User: The target is the Acinetobacter damage-inducible protein DinB: MNFEKLFLYKQWSDQRLFKAIDQIDQVQYLEDYNFAKQQFNHMIIVEELFRSRLENKKTVHTQTNTEFLPSLDELRHRIAESHLWFIEFVQNIQLDQLAEIIHFQFIDKKTGSLSIEEILFHVINHGTYHRGNIAHALHHAQVVHPADTYTVFIHQYEPERRVE

The starting nanobody, numbered sequentially along its chain: QVQLVESGGGSVQAGGSLRLSCAASGSIKDMLLLGWYRQAPGKQRELVAAIIDPDVPNYADFVKGRFTISRDNAKNTVYLQMNSLKPEDTAVYYCKALEIVYTRGIRITEYWGQGTQVTVSS

Modelled complex:
């Protein structure tokens, strides 16, 4: 599995949806705006939790959602930092490290374990799930849903693969 | 290939300022990351500041408030304005760029400059 390409895709896709959230008319569509921010905030918290586990560091998060939503600007800075960290992590990881098992406690204090490869896939897959929820809110708010799927990303950067 | 050349290093007294420049031989407007890293003798290279695509500044905790990263796409140059310098800022400062290259597949290519010495005396 090519994690460099997958995390480049995740960054590209997250940025496109983030720009779309910024276009929501907050006077008319406040509920959709807040839902989209909640989904993005949750996605970021989960990424930050798994980063802390991969770094073997304590996390600052006690929940996967927050009572008060961060500003869009705060979310923008946090997701950009997360994108950079994961991109550099997958760029520097050795192939034999992907099978390494990480043991950790979930927020609910239950224990579990995942390989590094499984954590990386989860971050990608979890992000796609929540972008789907955000896309629904964008549609309801009458914001044009950006073309943000993996095939669009691939063909934008490798246009020769889309022949007529 | 992109070449990166740093300039603006030198010696300064504590509390002083320096402005580092990194000139690129090609376009920097579409880089995934443009950043400054530093390495003191006997230490690992560490992030100082970066601009992450699409234009988000990111600073290491130890330099927030004192340094400002910026870029000039027309001159293909990235800058690090360093204020309130401390002796512990003494290091070789390196410019880094990450580029998505899509000839013959999508991949990340990393570019580093040669480094410029910054020395802060007490």
């Amino acid at each position: 599995m090519n994690f460099e390409k997958l995390f480049l895709y995740k960054q590209w896709s997250d940025q496109r949806l983030f720009k779309a959230i910024d276009q929501i008319d907050q006077v008319q569509y406040l509920e959709d705006y807040n839902f989209a921010k909640q989904q993005f905030n949750h996605m970021i918290i989960v990424e930050e939790l798994f980063r802390s586990r991969l770094e073997n560091k304590k996390t600052v998060h006690t929940q996967t959602n927050t009572e008060f939503l961060p500003s869009l600007d705060e979310l923008r800075h946090r997701i950009a930092e997360s994108h950079l960290w994961f991109i550099e992590f997958v760029q520097n990881i050795q192939l034999d490290q992907l099978a390494e098992i990480i043991h950790f406690q979930f927020i609910d204090k239950k224990t579990g374990s995942l390989s590094i490869e499984e954590i990386l896939f989860h971050v990608i897959n979890h992000g796609t799930y929540h972008r789907g929820n955000i896309a629904h809110a964008l549609h309801h708010a009458q914001v044009v849903h950006p073309a943000d799927t993996y095939t669009v990303f691939i063909h934008q950067y490798e246009p020769e693969r889309r022949v007529e | 290939q992109v070449q990166l050349v740093e300039s603006g290093g030198g010696s300064v007294q504590a509390g002083g300022s320096l402005r580092l420049s990194c000139a690129a031989s090609g376009s920097i407007k579409d880089m995934l990351l443009l950043g400054w890293y530093r390495q003191a003798p006997g230490k690992q290279r560490e992030l100082v500041a970066a601009i992450i695509d699409p234009d988000v500044p990111n600073y290491a905790d130890f330099v927030k408030g004192r340094f400002t990263i910026s870029r000039d796409n027309a001159k293909n140059t990235v800058y690090l304005q360093m204020n309130s310098l401390k002796p512990e800022d003494t290091a070789v400062y390196y410019c880094k760029a990450l580029e998505i290259v899509y000839t013959r597949g999508i991949r990340i290519t990393e570019y580093w400059g040669q480094g410029t010495q910054v020395t802060v005396s007490s």

Expert: All structures and binding changes here are computed rather than measured, reflecting how a structure prediction model rates each variant's interface.

User: What do the binder substitutions P54->K and I106->V do in the first trial?

Expert: They are predicted to impair binding, so the starting design stays. Originally, P54 in CDR2 rests against target Q15, while I106 in CDR3 nestles among target K5, F153, I154, Y157 and E158. The variant cannot be placed reliably, so its contacts are unknown and neither substitution can be singled out.

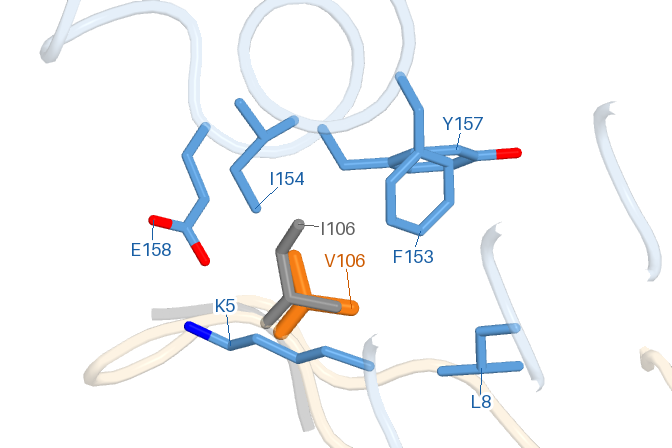
I106->V near target K5, F153, I154, Y157 and E158, with the old side chain gray, the new one orange and target residues blue. In every panel, a dashed line is a polar contact in that particular model; some don't hold up in repeat predictions, and the text doesn't count them.

User: What about D53->S, P57->Q and I106->R?

Expert: This variant scores below the starting design. In CDR2, D53 had a backbone hydrogen bond to target Q15, and P57 grazed target H77. The new binding geometry is uncertain. Arginine may be awkward in the partly hydrophobic site around binder position 106, but the other substitutions could be responsible.

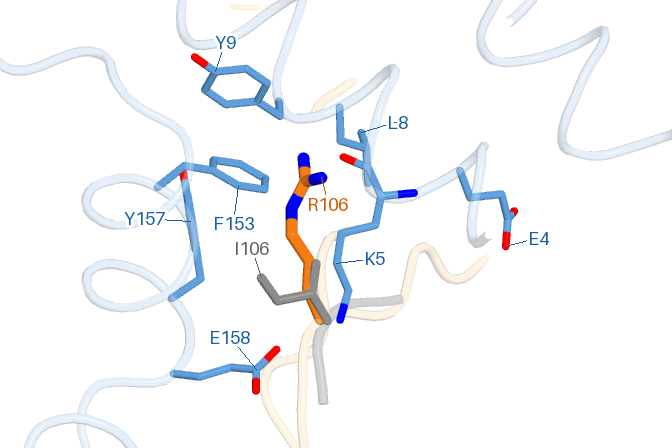
I106->R, laid onto the earlier design's pose, near target K5, F153, Y157 and E158.

User: And D53->Y alone?

Expert: Predicted affinity rises sharply, making this the best design so far. Tyrosine trades the backbone bond to target Q15 for contact with target Q11, and binder D55 gains a salt bridge to target R76. Binder L32 loses target L8, and I106 loses target I154 and Y157. A neutral aromatic ring may suit this helical surface better than a short, charged side chain, perhaps by changing how the whole loop sits.

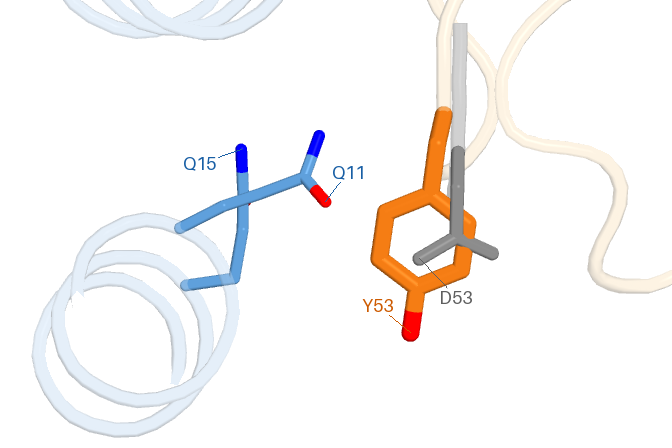
D53->Y beside target Q11 and Q15.

User: Next come Y53->D and I108->Y.

Expert: The result is a far poorer predicted binder, and Y53 stays. Before, I108 in CDR3 lay against target E4, L8, I87 and Q91, with backbone hydrogen bonds to E4 and Q91. No dependable arrangement emerges for the variant. Undoing the earlier gain probably costs a good deal, and tyrosine may also be too bulky at 108.

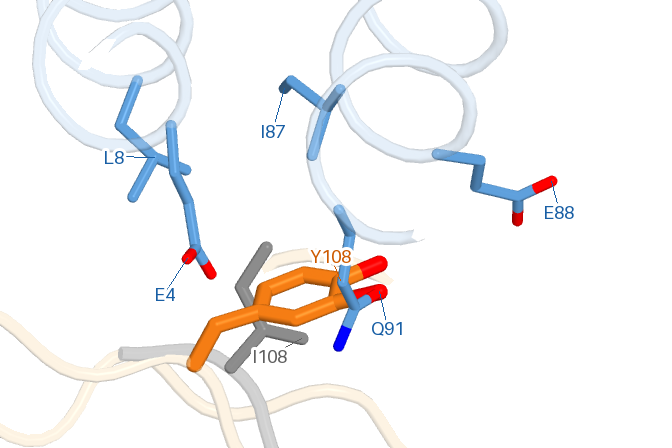
I108->Y among target E4, L8, I87, E88 and Q91.

User: How does a trial of Y102->T with E110->D fare?

Expert: It is predicted to improve binding, and both CDR3 substitutions carry forward. Threonine keeps the contact with target Y157, so that contact needs no large ring. D110 brushes target Q91, whereas E110 had no stable partner. Binder I100 now reaches target Y157, framework Y37 hydrogen-bonds to target E88, and L32 shifts from target I87 to L8. Binder Y53 and I108 loosen from target Q11 and Q91, respectively. The smaller side chains may let CDR3 settle differently, though the credit cannot be divided.

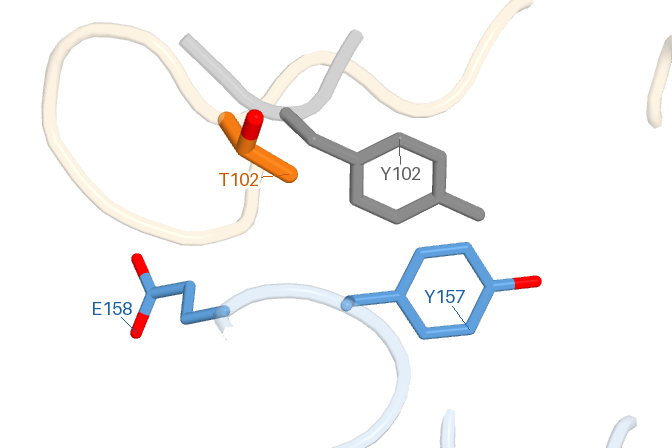
Y102->T beside target Y157 and E158.

User: What happens with L32->F, Y53->F and V56->D?

Expert: Predicted affinity falls steeply, and the trio is dropped. In CDR1, F32 meets target Q11 and I87 instead of L8. F53, like the tyrosine, only skims target Q11 and Q15. In CDR2, V56 lay against target R76, H77 and A80, but aspartate keeps only H77, adding a hydrogen bond to it. That bond may not repay the lost nonpolar contact, although either phenylalanine could contribute to the decline.

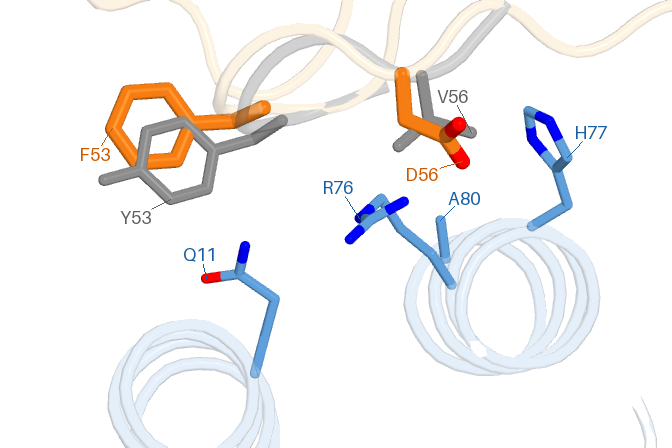
V56->D and Y53->F with target Q11, R76, H77 and A80.

User: Suppose V56->I is paired with I106->V.

Expert: The pair scores below the best design so far and is not kept. I56 retains target R76, H77 and A80. The shorter V106 loses target F153 and I154, while gaining K5 and a backbone hydrogen bond to E158. Reduced hydrophobic contact could matter, but this trial does not separate the substitutions.

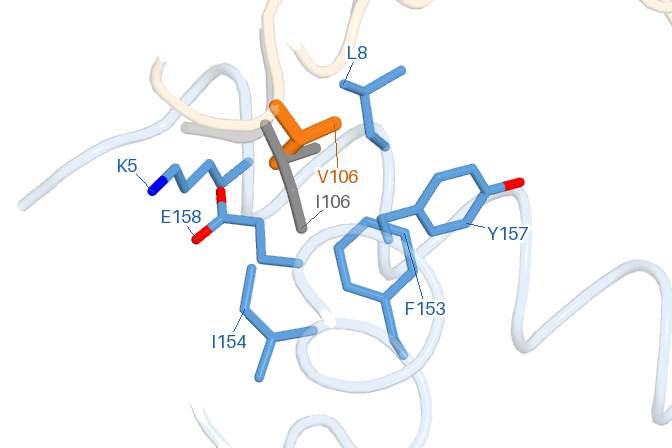
I106->V near target K5, F153, I154, Y157 and E158.

User: What does I100->Y do in CDR3?

Expert: It is predicted to be very harmful, so isoleucine stays. Both side chains contact target L8 and Y157. The variant even adds hydrogen bonds from binder I106 to target E158 and from binder D110 to target Q91, so the contacts do not explain the loss. Possibly this space suits a compact aliphatic group better than a broad ring with a hydroxyl.

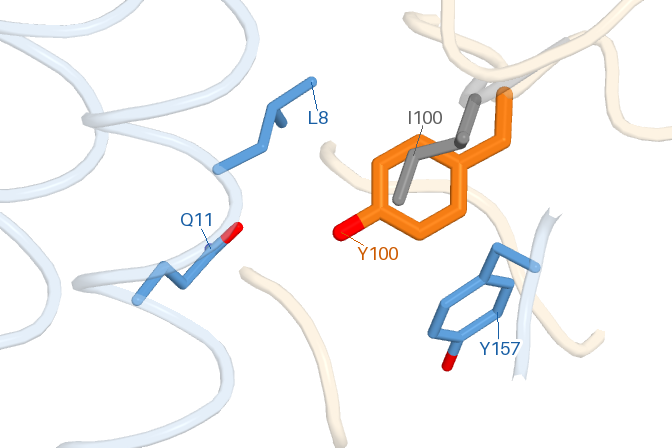
I100->Y among target L8, Q11 and Y157.

User: And V56->I by itself?

Expert: Predicted affinity is essentially unchanged, and the best design so far stands. Isoleucine covers the same target residues as valine, R76, H77 and A80, while binder I106 gains a backbone bond to target E158. The site appears to accept either branched hydrophobic side chain.

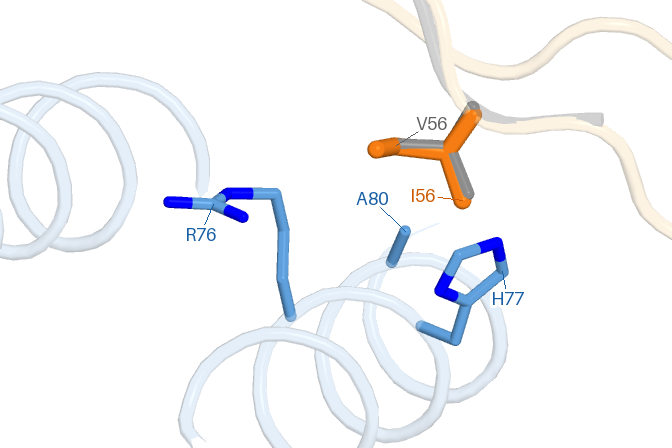
V56->I against target R76, H77 and A80.

User: What if V56->I comes with P57->K and N58->L?

Expert: That makes a better predicted binder, and all three are kept. I56 holds the same partners, and K57 only grazes target H77, as proline did. L58 lies against target E81, which asparagine hardly reached. Elsewhere, binder Y53 gains a backbone bond to target Q15 as P54 leaves it, and binder T102 and I108 pick up target E158 and Q91, respectively. Since V56->I alone was neutral, the gain probably involves leucine covering the nonpolar stem of E81, a backbone freed from proline, or both.

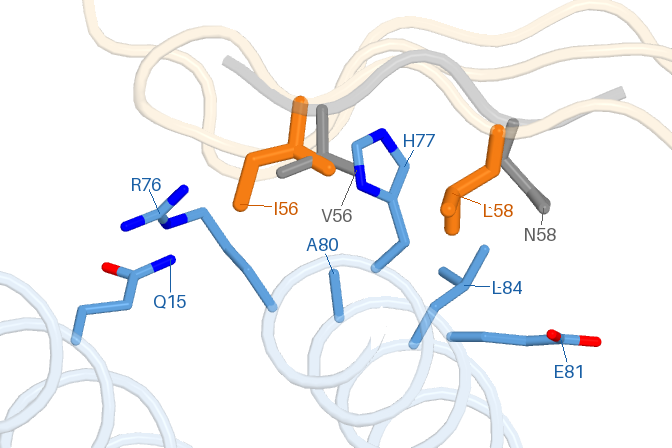
V56->I and N58->L along target R76, H77, A80, E81 and L84.

User: How about G105->A in CDR3?

Expert: It is predicted to impair binding, so glycine remains. Either residue makes only glancing contact with target E158. That target residue loses binder T102 but gains a backbone bond from binder I106. This exchange explains little, and the loop may simply favor a backbone shape that glycine adopts more easily.

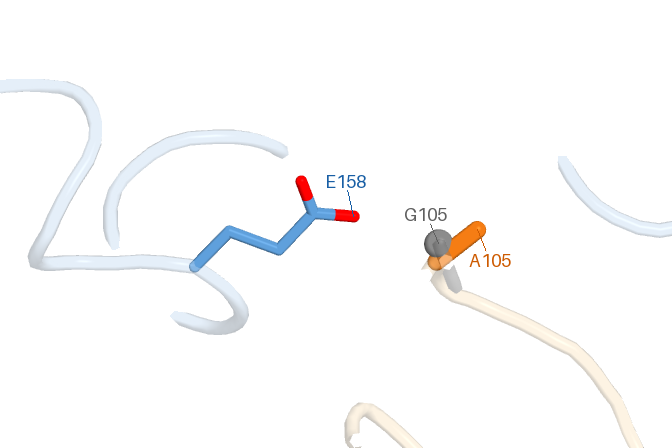
G105->A near target E158.

User: What is the effect of D110->A?

Expert: Predicted affinity rises, giving a new best design so far. Aspartate only brushed target Q91, and alanine has no lasting contact. Binder I106 and I108 gain backbone hydrogen bonds to target E158 and E4, respectively, while T102 loses E158. The benefit looks indirect: removing a negative charge may help CDR3 settle on a face that carries target E4 and E88.

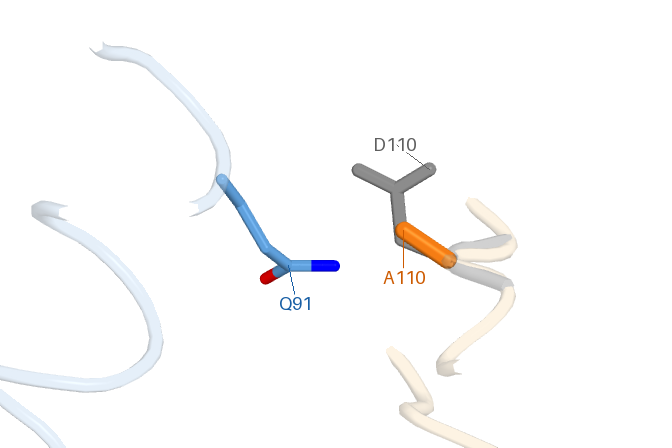
D110->A near target Q91.

User: Now consider L58->V and R107->L.

Expert: This variant scores below the best design so far and is set aside. V58 still touches target E81, and binder I52 gains target A80. In CDR3, R107 lightly touched target E4, but leucine has no regular partner, and neighboring I108 loses both its contact and its backbone bond with E4. Arginine may help hold the loop near that acidic residue, though the shorter side chain at 58 could also matter.

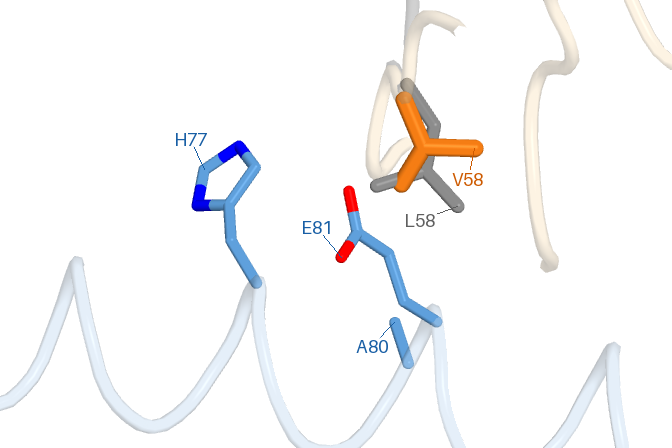
L58->V near target H77, A80 and E81.

User: What about V101->I?

Expert: It is predicted to be harmless but no help, so valine stays. Neither side chain at this CDR3 position consistently meets the target. Binder I106 loses its backbone bond to target E158 without apparent cost, suggesting that this bond alone counts for little.

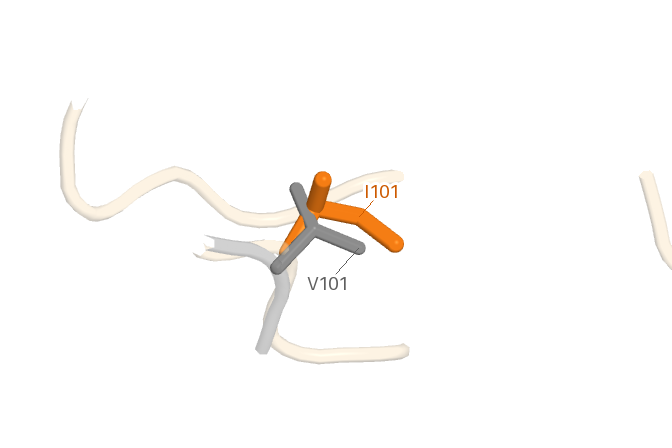
V101->I, with no target residue close enough to be drawn.

User: And L33->A, V101->I and I106->V together?

Expert: The variant scores about level with the best design so far and is not adopted. In CDR1, alanine largely gives up leucine's contact with target L84. I101 stays off the interface, and V106 loses target F153 and I154. Binder I52, L58 and I108 gain target A80, H77 and I87, respectively, which may offset those losses.

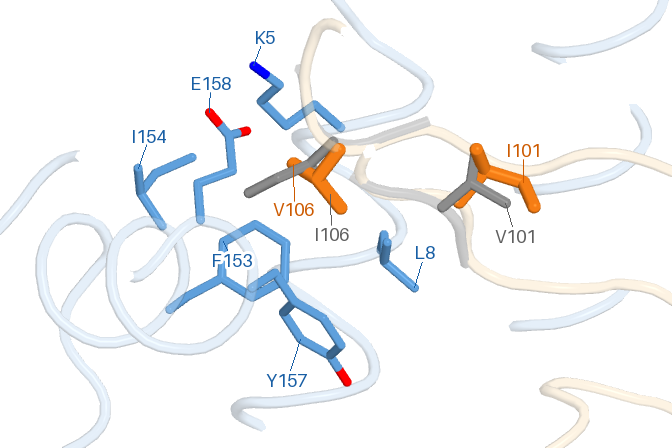
I106->V and V101->I, with target K5, F153, I154, Y157 and E158.

User: How does T102->R fare?

Expert: Predicted affinity falls, and threonine is retained. Arginine keeps the contact with target Y157 and adds a hydrogen bond to its backbone, so the contacts alone do not account for the result. A long, flexible side chain may cost more to hold in place than that bond returns.

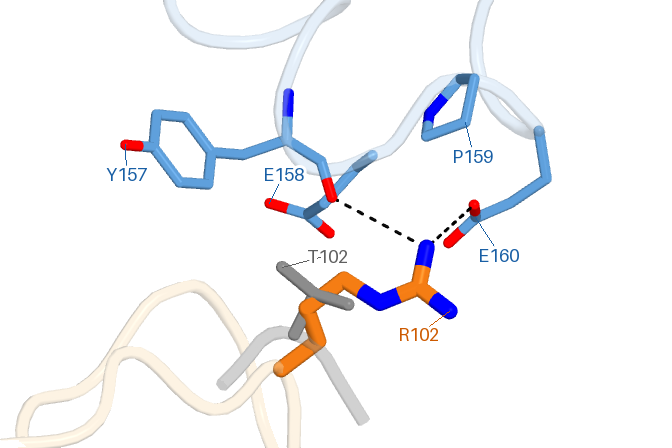
T102->R near target Y157, E158, P159 and E160.

User: What does I106->V do on its own?

Expert: It leaves predicted binding about the same, and isoleucine stays. Valine loses target I154 but keeps K5, F153, Y157 and E158, including the backbone bond. The shorter side chain is tolerated in this design, so the earlier declines involving it may depend on the accompanying substitutions or the surrounding sequence.

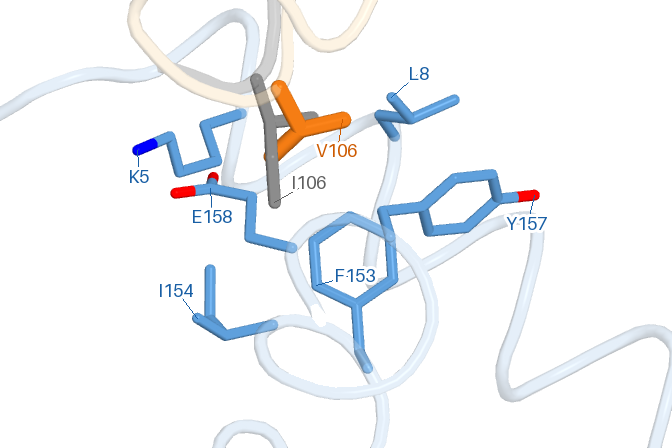
I106->V against target K5, F153, I154, Y157 and E158.

User: Which design is best overall?

Expert: The one obtained with D110->A is a far better predicted binder than the start, with a confidently modelled interface. Relative to the start, it carries D53->Y, V56->I, P57->K, N58->L, Y102->T and E110->A.

Its sequence is: QVQLVESGGGSVQAGGSLRLSCAASGSIKDMLLLGWYRQAPGKQRELVAAIIYPDIKLYADFVKGRFTISRDNAKNTVYLQMNSLKPEDTAVYYCKALEIVTTRGIRITAYWGQGTQVTVSS

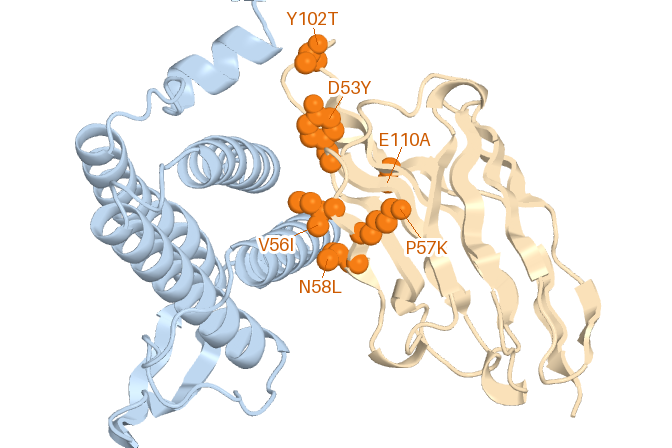
The final complex, with the target pale blue, the binder pale orange and side chains that differ from the start as orange spheres.

User: What does this target want from a binder?

Expert: The predictions favor branched hydrophobic side chains in CDR3: I100 against target L8 and Y157, isoleucine or valine at 106 by target F153 and Y157, and I108 over target E4 and L8. Small residues suit the rest of that loop, with threonine at 102, glycine at 105 and uncharged alanine at 110.

In CDR2, they favor tyrosine over aspartate at 53, near target Q11 and Q15, and valine or isoleucine at 56 against target R76, H77 and A80. L58 beside target E81 arrives with K57, so their benefits are not separated. Binder L32 covers target L8 and Q11, while L33 and I52 meet target L84. Binder K96 and Y37 form a salt bridge and a hydrogen bond with target E88, though neither is varied.

The predictions disfavor tyrosine at 100, arginine at 102, alanine at 105 and aspartate at 53 or 110. Phenylalanine at 32, aspartate at 56, arginine at 106, leucine at 107 and tyrosine at 108 are suspect only from combined substitutions. Extra hydrogen bonds do not reliably raise predicted affinity here, and a well-fitting nonpolar side chain appears to be the safer choice.